A tryptophan stood out in the binding site of this PKD domain-containing protein from an Actinomycetes bacterium. Its broad indole ring belonged to a hydrophobic patch, and nearby a target strand offered backbone groups for hydrogen bonding. A minibinder of 71 residues was modelled against this surface.

Target sequence: MMRGYHCSAETTFDYHLRIAWQQMPIAPHTITLQPDTGWVFANVPTIAMVDREPRQLPTTILGRAVLIRANPGAMTWTWGDGTTTITYDRGNPYPNQTLTHTYAYSEGDVVITLTSTWSGEYSLDGGTTWRPAPGTARTDSTPIPLTVYNPHTHIAACDTNGNCRS

Starting binder sequence: MRKALYLPIPGVESDDPDGYQVVAFEDTDTGEFVLAEDEGLLDVDKLRAIGMEPEIFRYIARILMKQALAQ

Computed backbone of the complex, before any changes:
Amino acid sequence: MMRGYHCSAETTFDYHLRIAWQQMPIAPHTITLQPDTGWVFANVPTIAMVDREPRQLPTTILGRAVLIRANPGAMTWTWGDGTTTITYDRGNPYPNQTLTHTYAYSEGDVVITLTSTWSGEYSLDGGTTWRPAPGTARTDSTPIPLTVYNPHTHIAACDTNGNCRS
Amino acid sequence: MRKALYLPIPGVESDDPDGYQVVAFEDTDTGEFVLAEDEGLLDVDKLRAIGMEPEIFRYIARILMKQALAQ
């Protein structure tokens, strides 16, 4: 607790709200990839997305019911190949994908990481109206290991019935 | 006559019948392509067994086919 001096503009409620927001447990975004096989092909865009929902926490501050909400903010992706994407786009699944990453032609293991920011709001009336909470929060999603394969397409002569020469 | 394009499945030996999936055919007379799925030749059960949804495989296959033909 601050010794003996608060800013004259901060009430006891504002202080406890700030602490409650700072300490709010925020479930990180869950990463979904397409394909979701644990491996991807180089030169094929891997589709990425996250869940879209804000997080909410009902709590009590100075005997008063307060609802705190964390809204998704900027997301920083590292793709494990030295590249980074910073975006607000939470992605979409195939066929309407909006967030993709294409690995260069090289075999190897990578780890995808995601660090997300969150902005805070609070409601004193059960979620009817919301006011800003100061500061931002940060979460790290569970990293996703991937194996990148170089694709190998082969051309074989086949008859019109699909019978191919080995 | 048609050329078959197929994709090896990672982690399966190349001489195993389950080690590849035919993705498309090219008609050598016209140059037209037909996806294996459009002719009922896509093995959906095989794809799902390796954790691959068929619609995602089609997406991958179309991209790889376009790249292979450009080279």

The binder's first strand paired with the target from His154 to Cys158. Binder loops reached the tryptophan, Trp39, and the binder's second helix lay across target Pro35, Phe41, Val44 and Tyr94. All structures and changes in binding described here were computed, and none was measured. Each trial made one substitution in the current lead, the best design up to that point, beginning with the starting binder.

## Trial 1: Glu55Asp

Glu55, in the binder's second helix, rested against target Tyr94. In this model, Glu55Asp appeared to leave the binder no better or worse at binding, and it was not kept. The shorter aspartate still reached Tyr94, suggesting that the extra methylene of glutamate was dispensable.

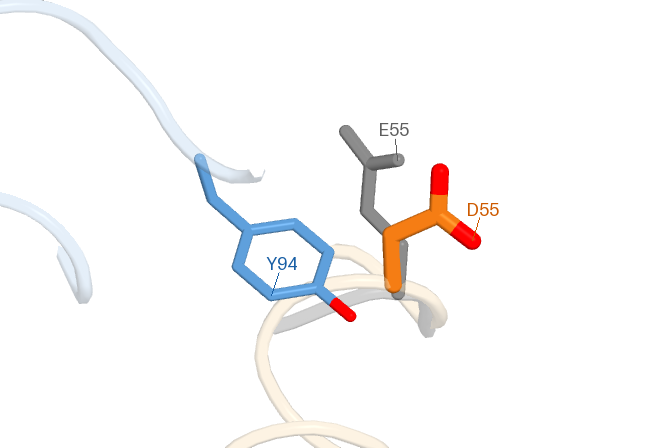
Glu55Asp beside target Tyr94, with the old side chain in gray, the new one in orange and target residues in blue. Only one of the repeated predictions is pictured each time, with dashes for its possible hydrogen bonds; the text follows the consensus of the predictions, so the two can differ.

## Trial 2: Glu55Leu

Glu55Leu replaced the same neighbor of target Tyr94 with a hydrophobic residue. Predicted affinity stayed level with the current lead, so glutamate remained. Leucine also lay against the ring. With acidic and nonpolar side chains faring alike, this contact seemed to depend little on charge.

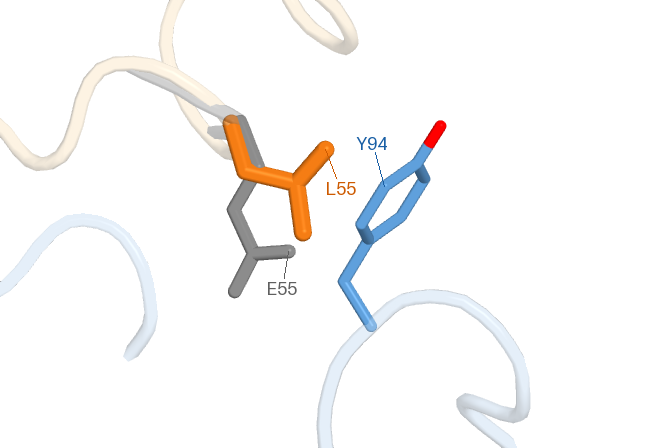
Glu55Leu next to target Tyr94.

## Trial 3: Leu64Gly

Leu64, farther along that helix, touched target Val44 and Pro151. With Leu64Gly, computed binding came out weaker than for the current lead, and the substitution was dropped. Glycine made no lasting target contact. Removing the side chain probably left a gap between nonpolar surfaces, and glycine's flexibility may also have loosened the helix.

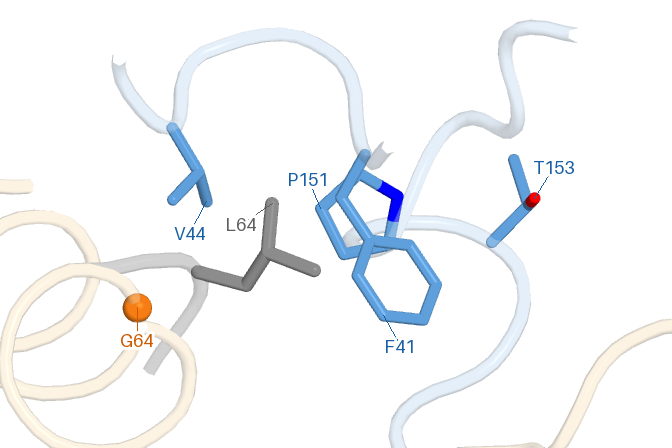
Leu64Gly with target Phe41, Val44, Pro151 and Thr153.

## Trial 4: Met52Gln

Met52, in a binder loop, nestled against target Pro35, Thr37 and Trp39. The Met52Gln variant seemed, in the prediction, to bind less strongly than the current lead and was set aside. Glutamine hydrogen-bonded to target Asp36 but gave up the methionine's packing. Binder Tyr6 also lost its backbone bond to His154, and binder Pro10 its contact with Phe41. A polar amide was probably a poor exchange for a flexible, nonpolar chain beside the tryptophan.

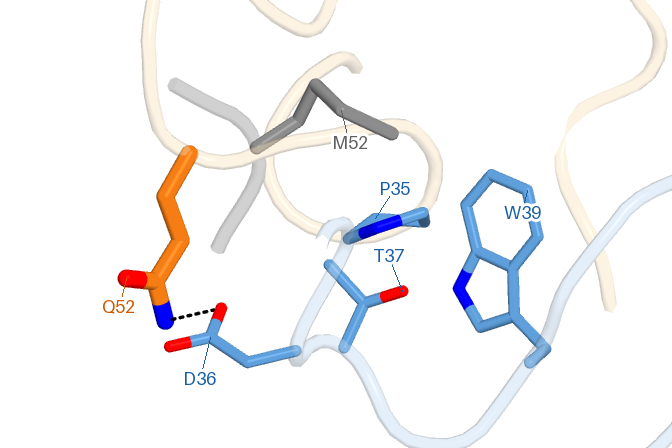
Met52Gln among target Pro35, Asp36, Thr37 and Trp39.

## Trial 5: Ala4Phe

Ala4, in the binder's first strand, made a backbone hydrogen bond with target Ala156 and touched Cys158. Once Ala4Phe was made, predicted binding was comparable, and the current lead stood. Phenylalanine preserved both interactions without finding another partner. The position apparently had room for a ring but little use for one.

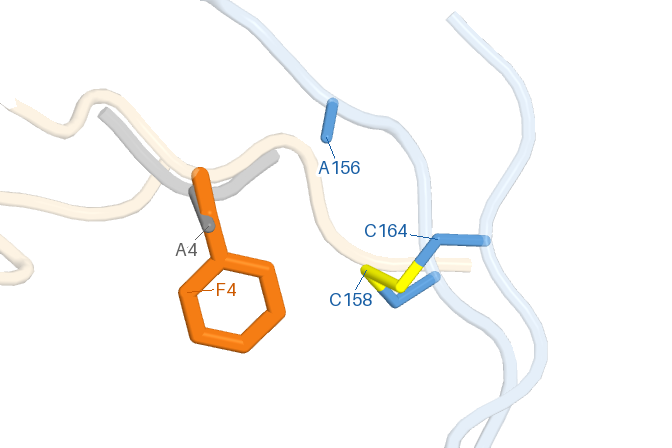
Ala4Phe near target Ala156, Cys158 and Cys164.

## Trial 6: Leu7Met

Leu7, on the same binder strand, leaned on target Phe41. When Leu7Met was applied, binding was expected to persist unchanged, so leucine stayed. Methionine still met Phe41, although binder Pro10 lost that contact and binder Leu64 parted from Val44. Either medium-sized hydrophobic side chain seemed adequate here.

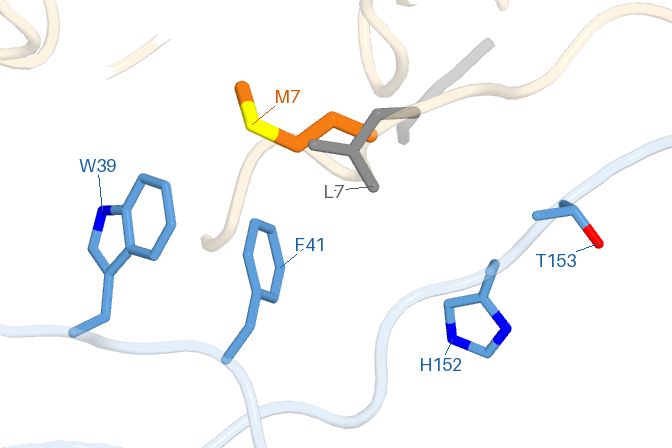
Leu7Met with target Trp39, Phe41, His152 and Thr153.

## Trial 7: Glu37Ala

Glu37 sat in a binder loop and had no consistent contact with the target. In this model, Glu37Ala appeared to leave the binder far better at binding, and the variant became the current lead. Alanine made no steady contact either. Elsewhere, binder Ala4 gained packing against target Cys164, while binder Tyr6 met Arg165 and hydrogen-bonded to its backbone.

The contacts at position 37 did not explain so large a gain. Removing a charge from an acidic stretch of the binder may have altered its conformation or electrostatics, letting the first strand settle differently.

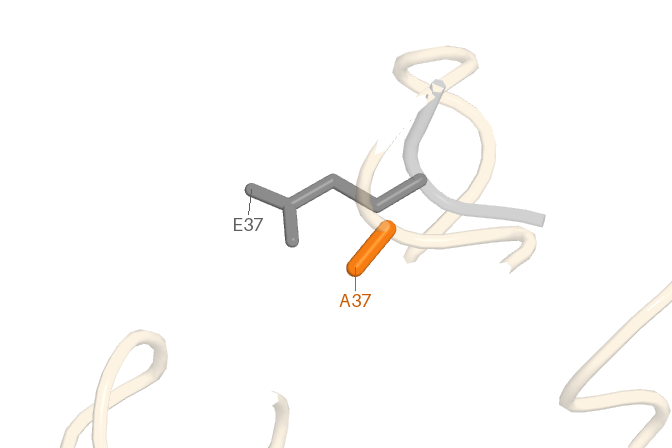
Glu37Ala, with no target residue close enough to be drawn.

## Trial 8: Tyr59Phe

Tyr59, in the binder's second helix, hydrogen-bonded to the backbone of target Pro45 and lay against Ile47 and Tyr94. After Tyr59Phe, the predicted affinity of the current lead was retained, and tyrosine stayed. Phenylalanine lacked the hydrogen bond but packed against Pro45, Ile47 and Tyr94, while binder Tyr6 lost its bond to Arg165. The ring probably mattered more than its hydroxyl.

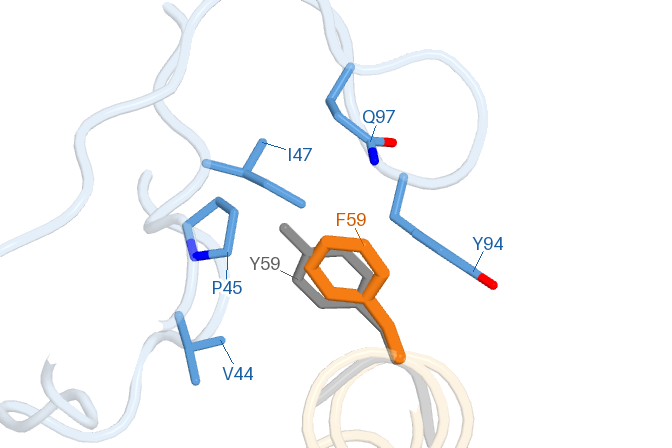
Tyr59Phe with target Val44, Pro45, Ile47, Tyr94 and Gln97.

## Trial 9: Ile9Ala

Ile9, in the loop after the binder's first strand, touched target Trp39 in the current lead. With Ile9Ala, modelled binding came out weaker, and the substitution was discarded. Alanine had no stable target contact. Binder Leu7 lost Pro151, Pro10 lost Phe41, and Tyr6 lost its bond to Arg165. New contacts from binder Lys3, Ser14 and Phe25 evidently did not compensate. Isoleucine's bulk may have helped seat the loop on the aromatic patch.

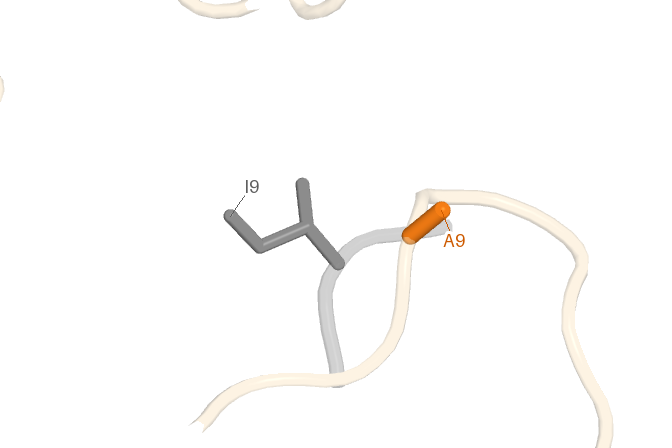
Ile9Ala, with the old binder laid onto the new pose and no target residue near enough to be drawn.

## Trial 10: Pro8Lys

Pro8, just past the binder's first strand, rested on target His152. The Pro8Lys variant was predicted to bind more strongly than the current lead and replaced it, carrying Glu37Ala along. Lysine kept the packing and added a backbone hydrogen bond with His152. Proline lacks an amide hydrogen, so replacing it plausibly extended the strand pairing, whether or not lysine's charge helped.

Binder Tyr20 also gained contact with His152 and Thr153, and Lys3 with Ala157. Binder Met1 eased away from Ala157, Leu7 left Pro151, and Tyr6 lost its bond to Arg165.

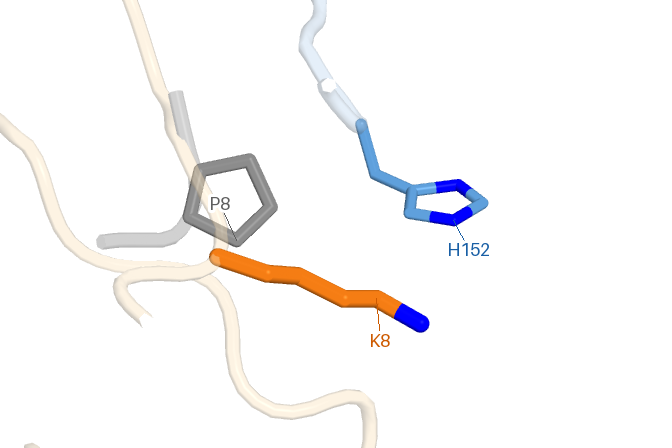
Pro8Lys beside target His152.

## Trial 11: Met1Leu

Met1, at the binder's amino terminus, only grazed target Ala157 and Cys158. With Met1Leu in place, predicted binding was comparable, and the substitution was not adopted. Leucine touched target Asp159, while binder Lys3 lost Ala157. Chain ends are often mobile, which might explain why the exchange counted for little.

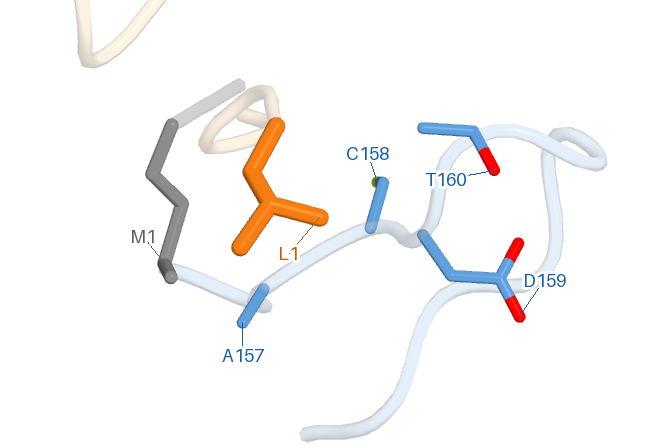
Met1Leu near target Ala157, Cys158, Asp159 and Thr160.

## Trial 12: Arg2Asp

Arg2, in the binder's first strand, formed a backbone hydrogen bond with target Cys158. When Arg2Asp was applied, binding was expected to hold steady, and arginine remained. Aspartate kept the bond, though binder Lys3 lost Ala157 and Phe25 lost Cys158. Tolerance of a charge reversal suggested that this position worked mainly through its backbone.

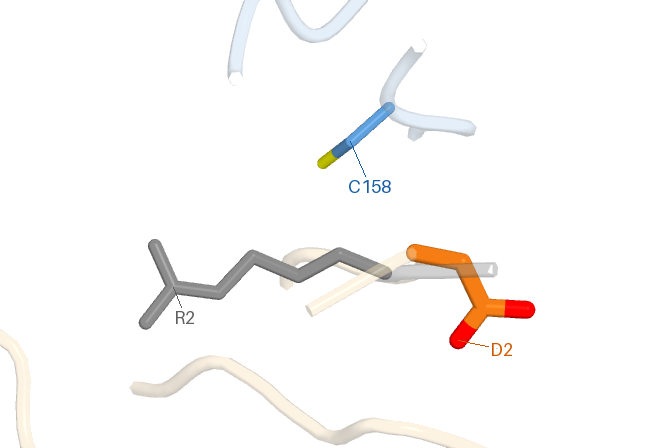
Arg2Asp opposite target Cys158.

## Trial 13: Tyr20Thr

Tyr20, in a binder loop, lay over target His152, Thr153 and His154. In this model, Tyr20Thr appeared to leave binding neither better nor worse, and the current lead was unchanged. Threonine reached only His154. Binder Lys8 stopped packing on His152, while Ile9 gained contact with Trp39. The ring's broad coverage seemed dispensable.

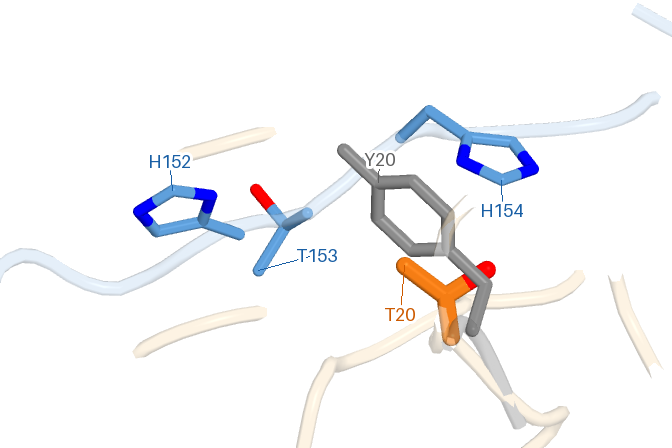
Tyr20Thr with target His152, Thr153 and His154.

## Trial 14: Leu5Phe

Leu5, in the binder's first strand, sat against target Thr153 and Ile155. For Leu5Phe, computed affinity matched the current lead, so leucine was kept. Phenylalanine had the same partners. Binder Met65 gained Ile155, while Lys3 lost Ala157 and Leu7 lost Thr153. The larger side chain apparently rearranged the packing without improving it.

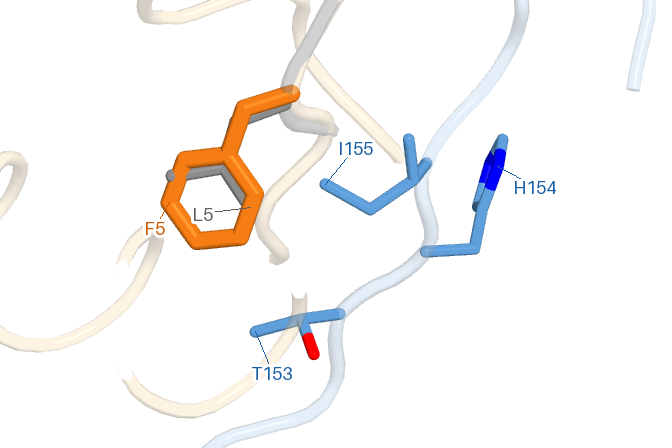
Leu5Phe with target Thr153, His154 and Ile155.

## Trial 15: Met1Ala

Met1Ala shortened the binder's terminal residue, which had brushed target Ala157 and Cys158. Predicted binding came out about equal to that of the current lead, which stayed in place. Alanine made no lasting contact. Together with the leucine variant, this suggested that the first side chain contributed little.

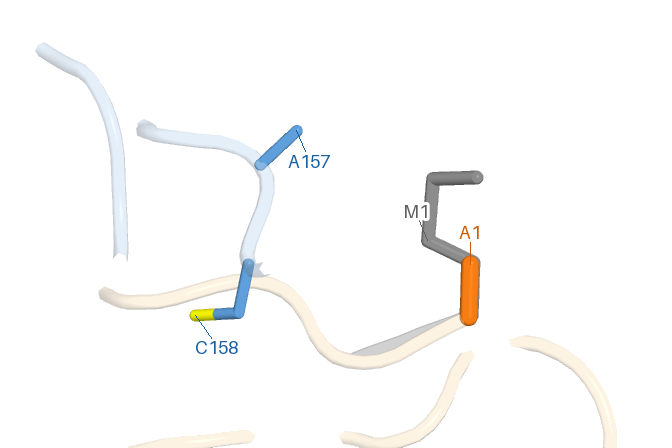
Met1Ala near target Ala157 and Cys158.

## Trial 16: Leu69Met

Leu69, near the end of the binder's second helix, touched target Ile155. The Leu69Met variant seemed, in the model, to bind about as strongly as the current lead and was not carried forward. Methionine held the same contact, presumably because it offered a similar nonpolar surface.

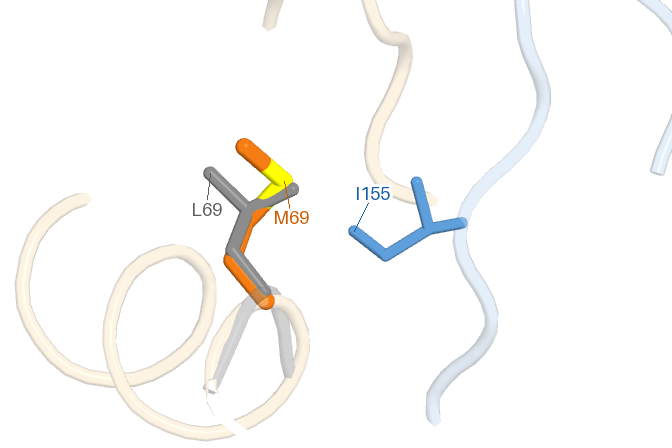
Leu69Met beside target Ile155.

## Trial 17: Tyr6Trp

Tyr6, in the binder's first strand, bonded through its backbone to target His154 and packed against His154 and Ala156. Once Tyr6Trp was made, binding was predicted to be comparable, and tyrosine stayed. Tryptophan kept its interactions with His154, traded Ala156 for Arg165 and hydrogen-bonded to the backbone of Cys164, which binder Phe25 now also touched. Contacts toward the target's chain end may have been too peripheral to help.

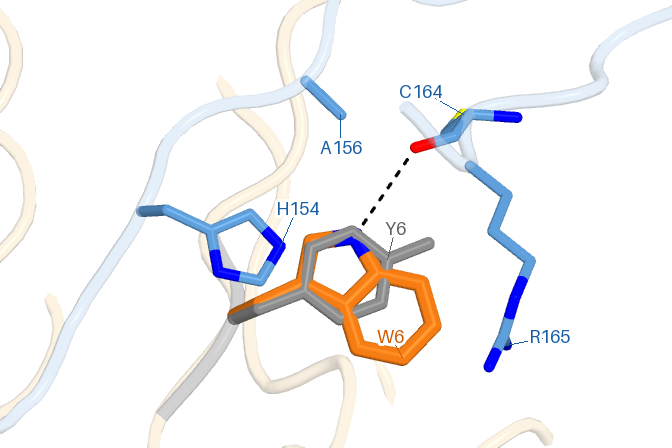
Tyr6Trp with target His154, Ala156, Cys164 and Arg165.

## Trial 18: Tyr20Arg

Tyr20Arg put a long, charged side chain where the binder's ring had covered target His152, Thr153 and His154. When it was applied, binding was expected to remain much the same, and it was not retained. Arginine packed against His152 and Thr153 and hydrogen-bonded to the His152 backbone. Binder Ile9 gained Trp39, while Leu7 and Lys8 lost packing on Thr153 and His152, respectively. With tyrosine, threonine and arginine faring alike, this position seemed permissive.

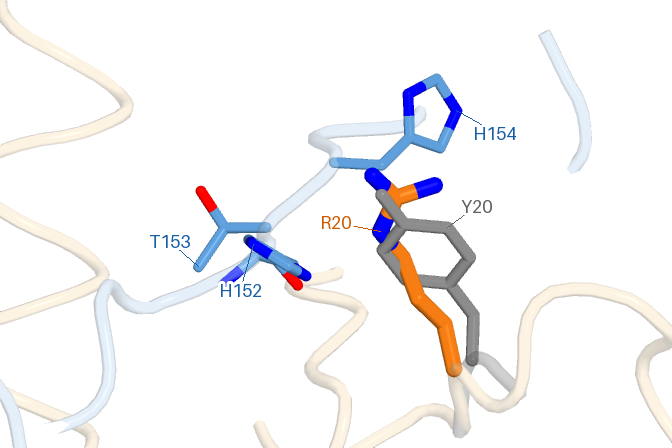
Tyr20Arg with target His152, Thr153 and His154.

## The resulting design

The best design overall carried Glu37Ala and Pro8Lys. It was predicted to bind far better than the starting binder, and its interface was modelled with confidence.

Final binder sequence: MRKALYLKIPGVESDDPDGYQVVAFEDTDTGEFVLAADEGLLDVDKLRAIGMEPEIFRYIARILMKQALAQ

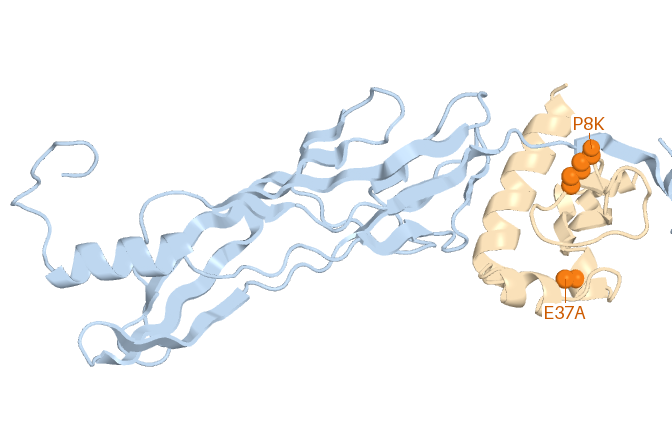
The whole final complex, with the target in pale blue, the binder in pale orange and the side chains that differ from the start as orange spheres.

## What the target asked of a binder

The predictions favored a strand whose backbone at binder positions 2, 4, 6 and 8 paired with target Cys158, Ala156, His154 and His152. Side chains could vary at the first three positions, while lysine was preferred to proline at position 8, probably for its backbone amide. Away from the interface, alanine was strongly favored over glutamate at binder position 37, for reasons that remained uncertain.

The predictions also favored substantial nonpolar side chains on the hydrophobic patch: binder Met52 against target Pro35 and Trp39, Ile9 near Trp39, and Leu64 against Val44 and Pro151. Glutamine at 52, alanine at 9 and glycine at 64 were the choices to avoid. Binder Pro10, Ile56, Ile60 and Ile63 also packed on this patch but were never varied.

Either hydrophobic residue tried served at binder positions 5, 7 and 69, as did either aromatic ring at 59, while positions 1, 20 and 55 accepted varied side chains. At these tolerant positions, extra bulk or a new hydrogen bond brought no predicted advantage.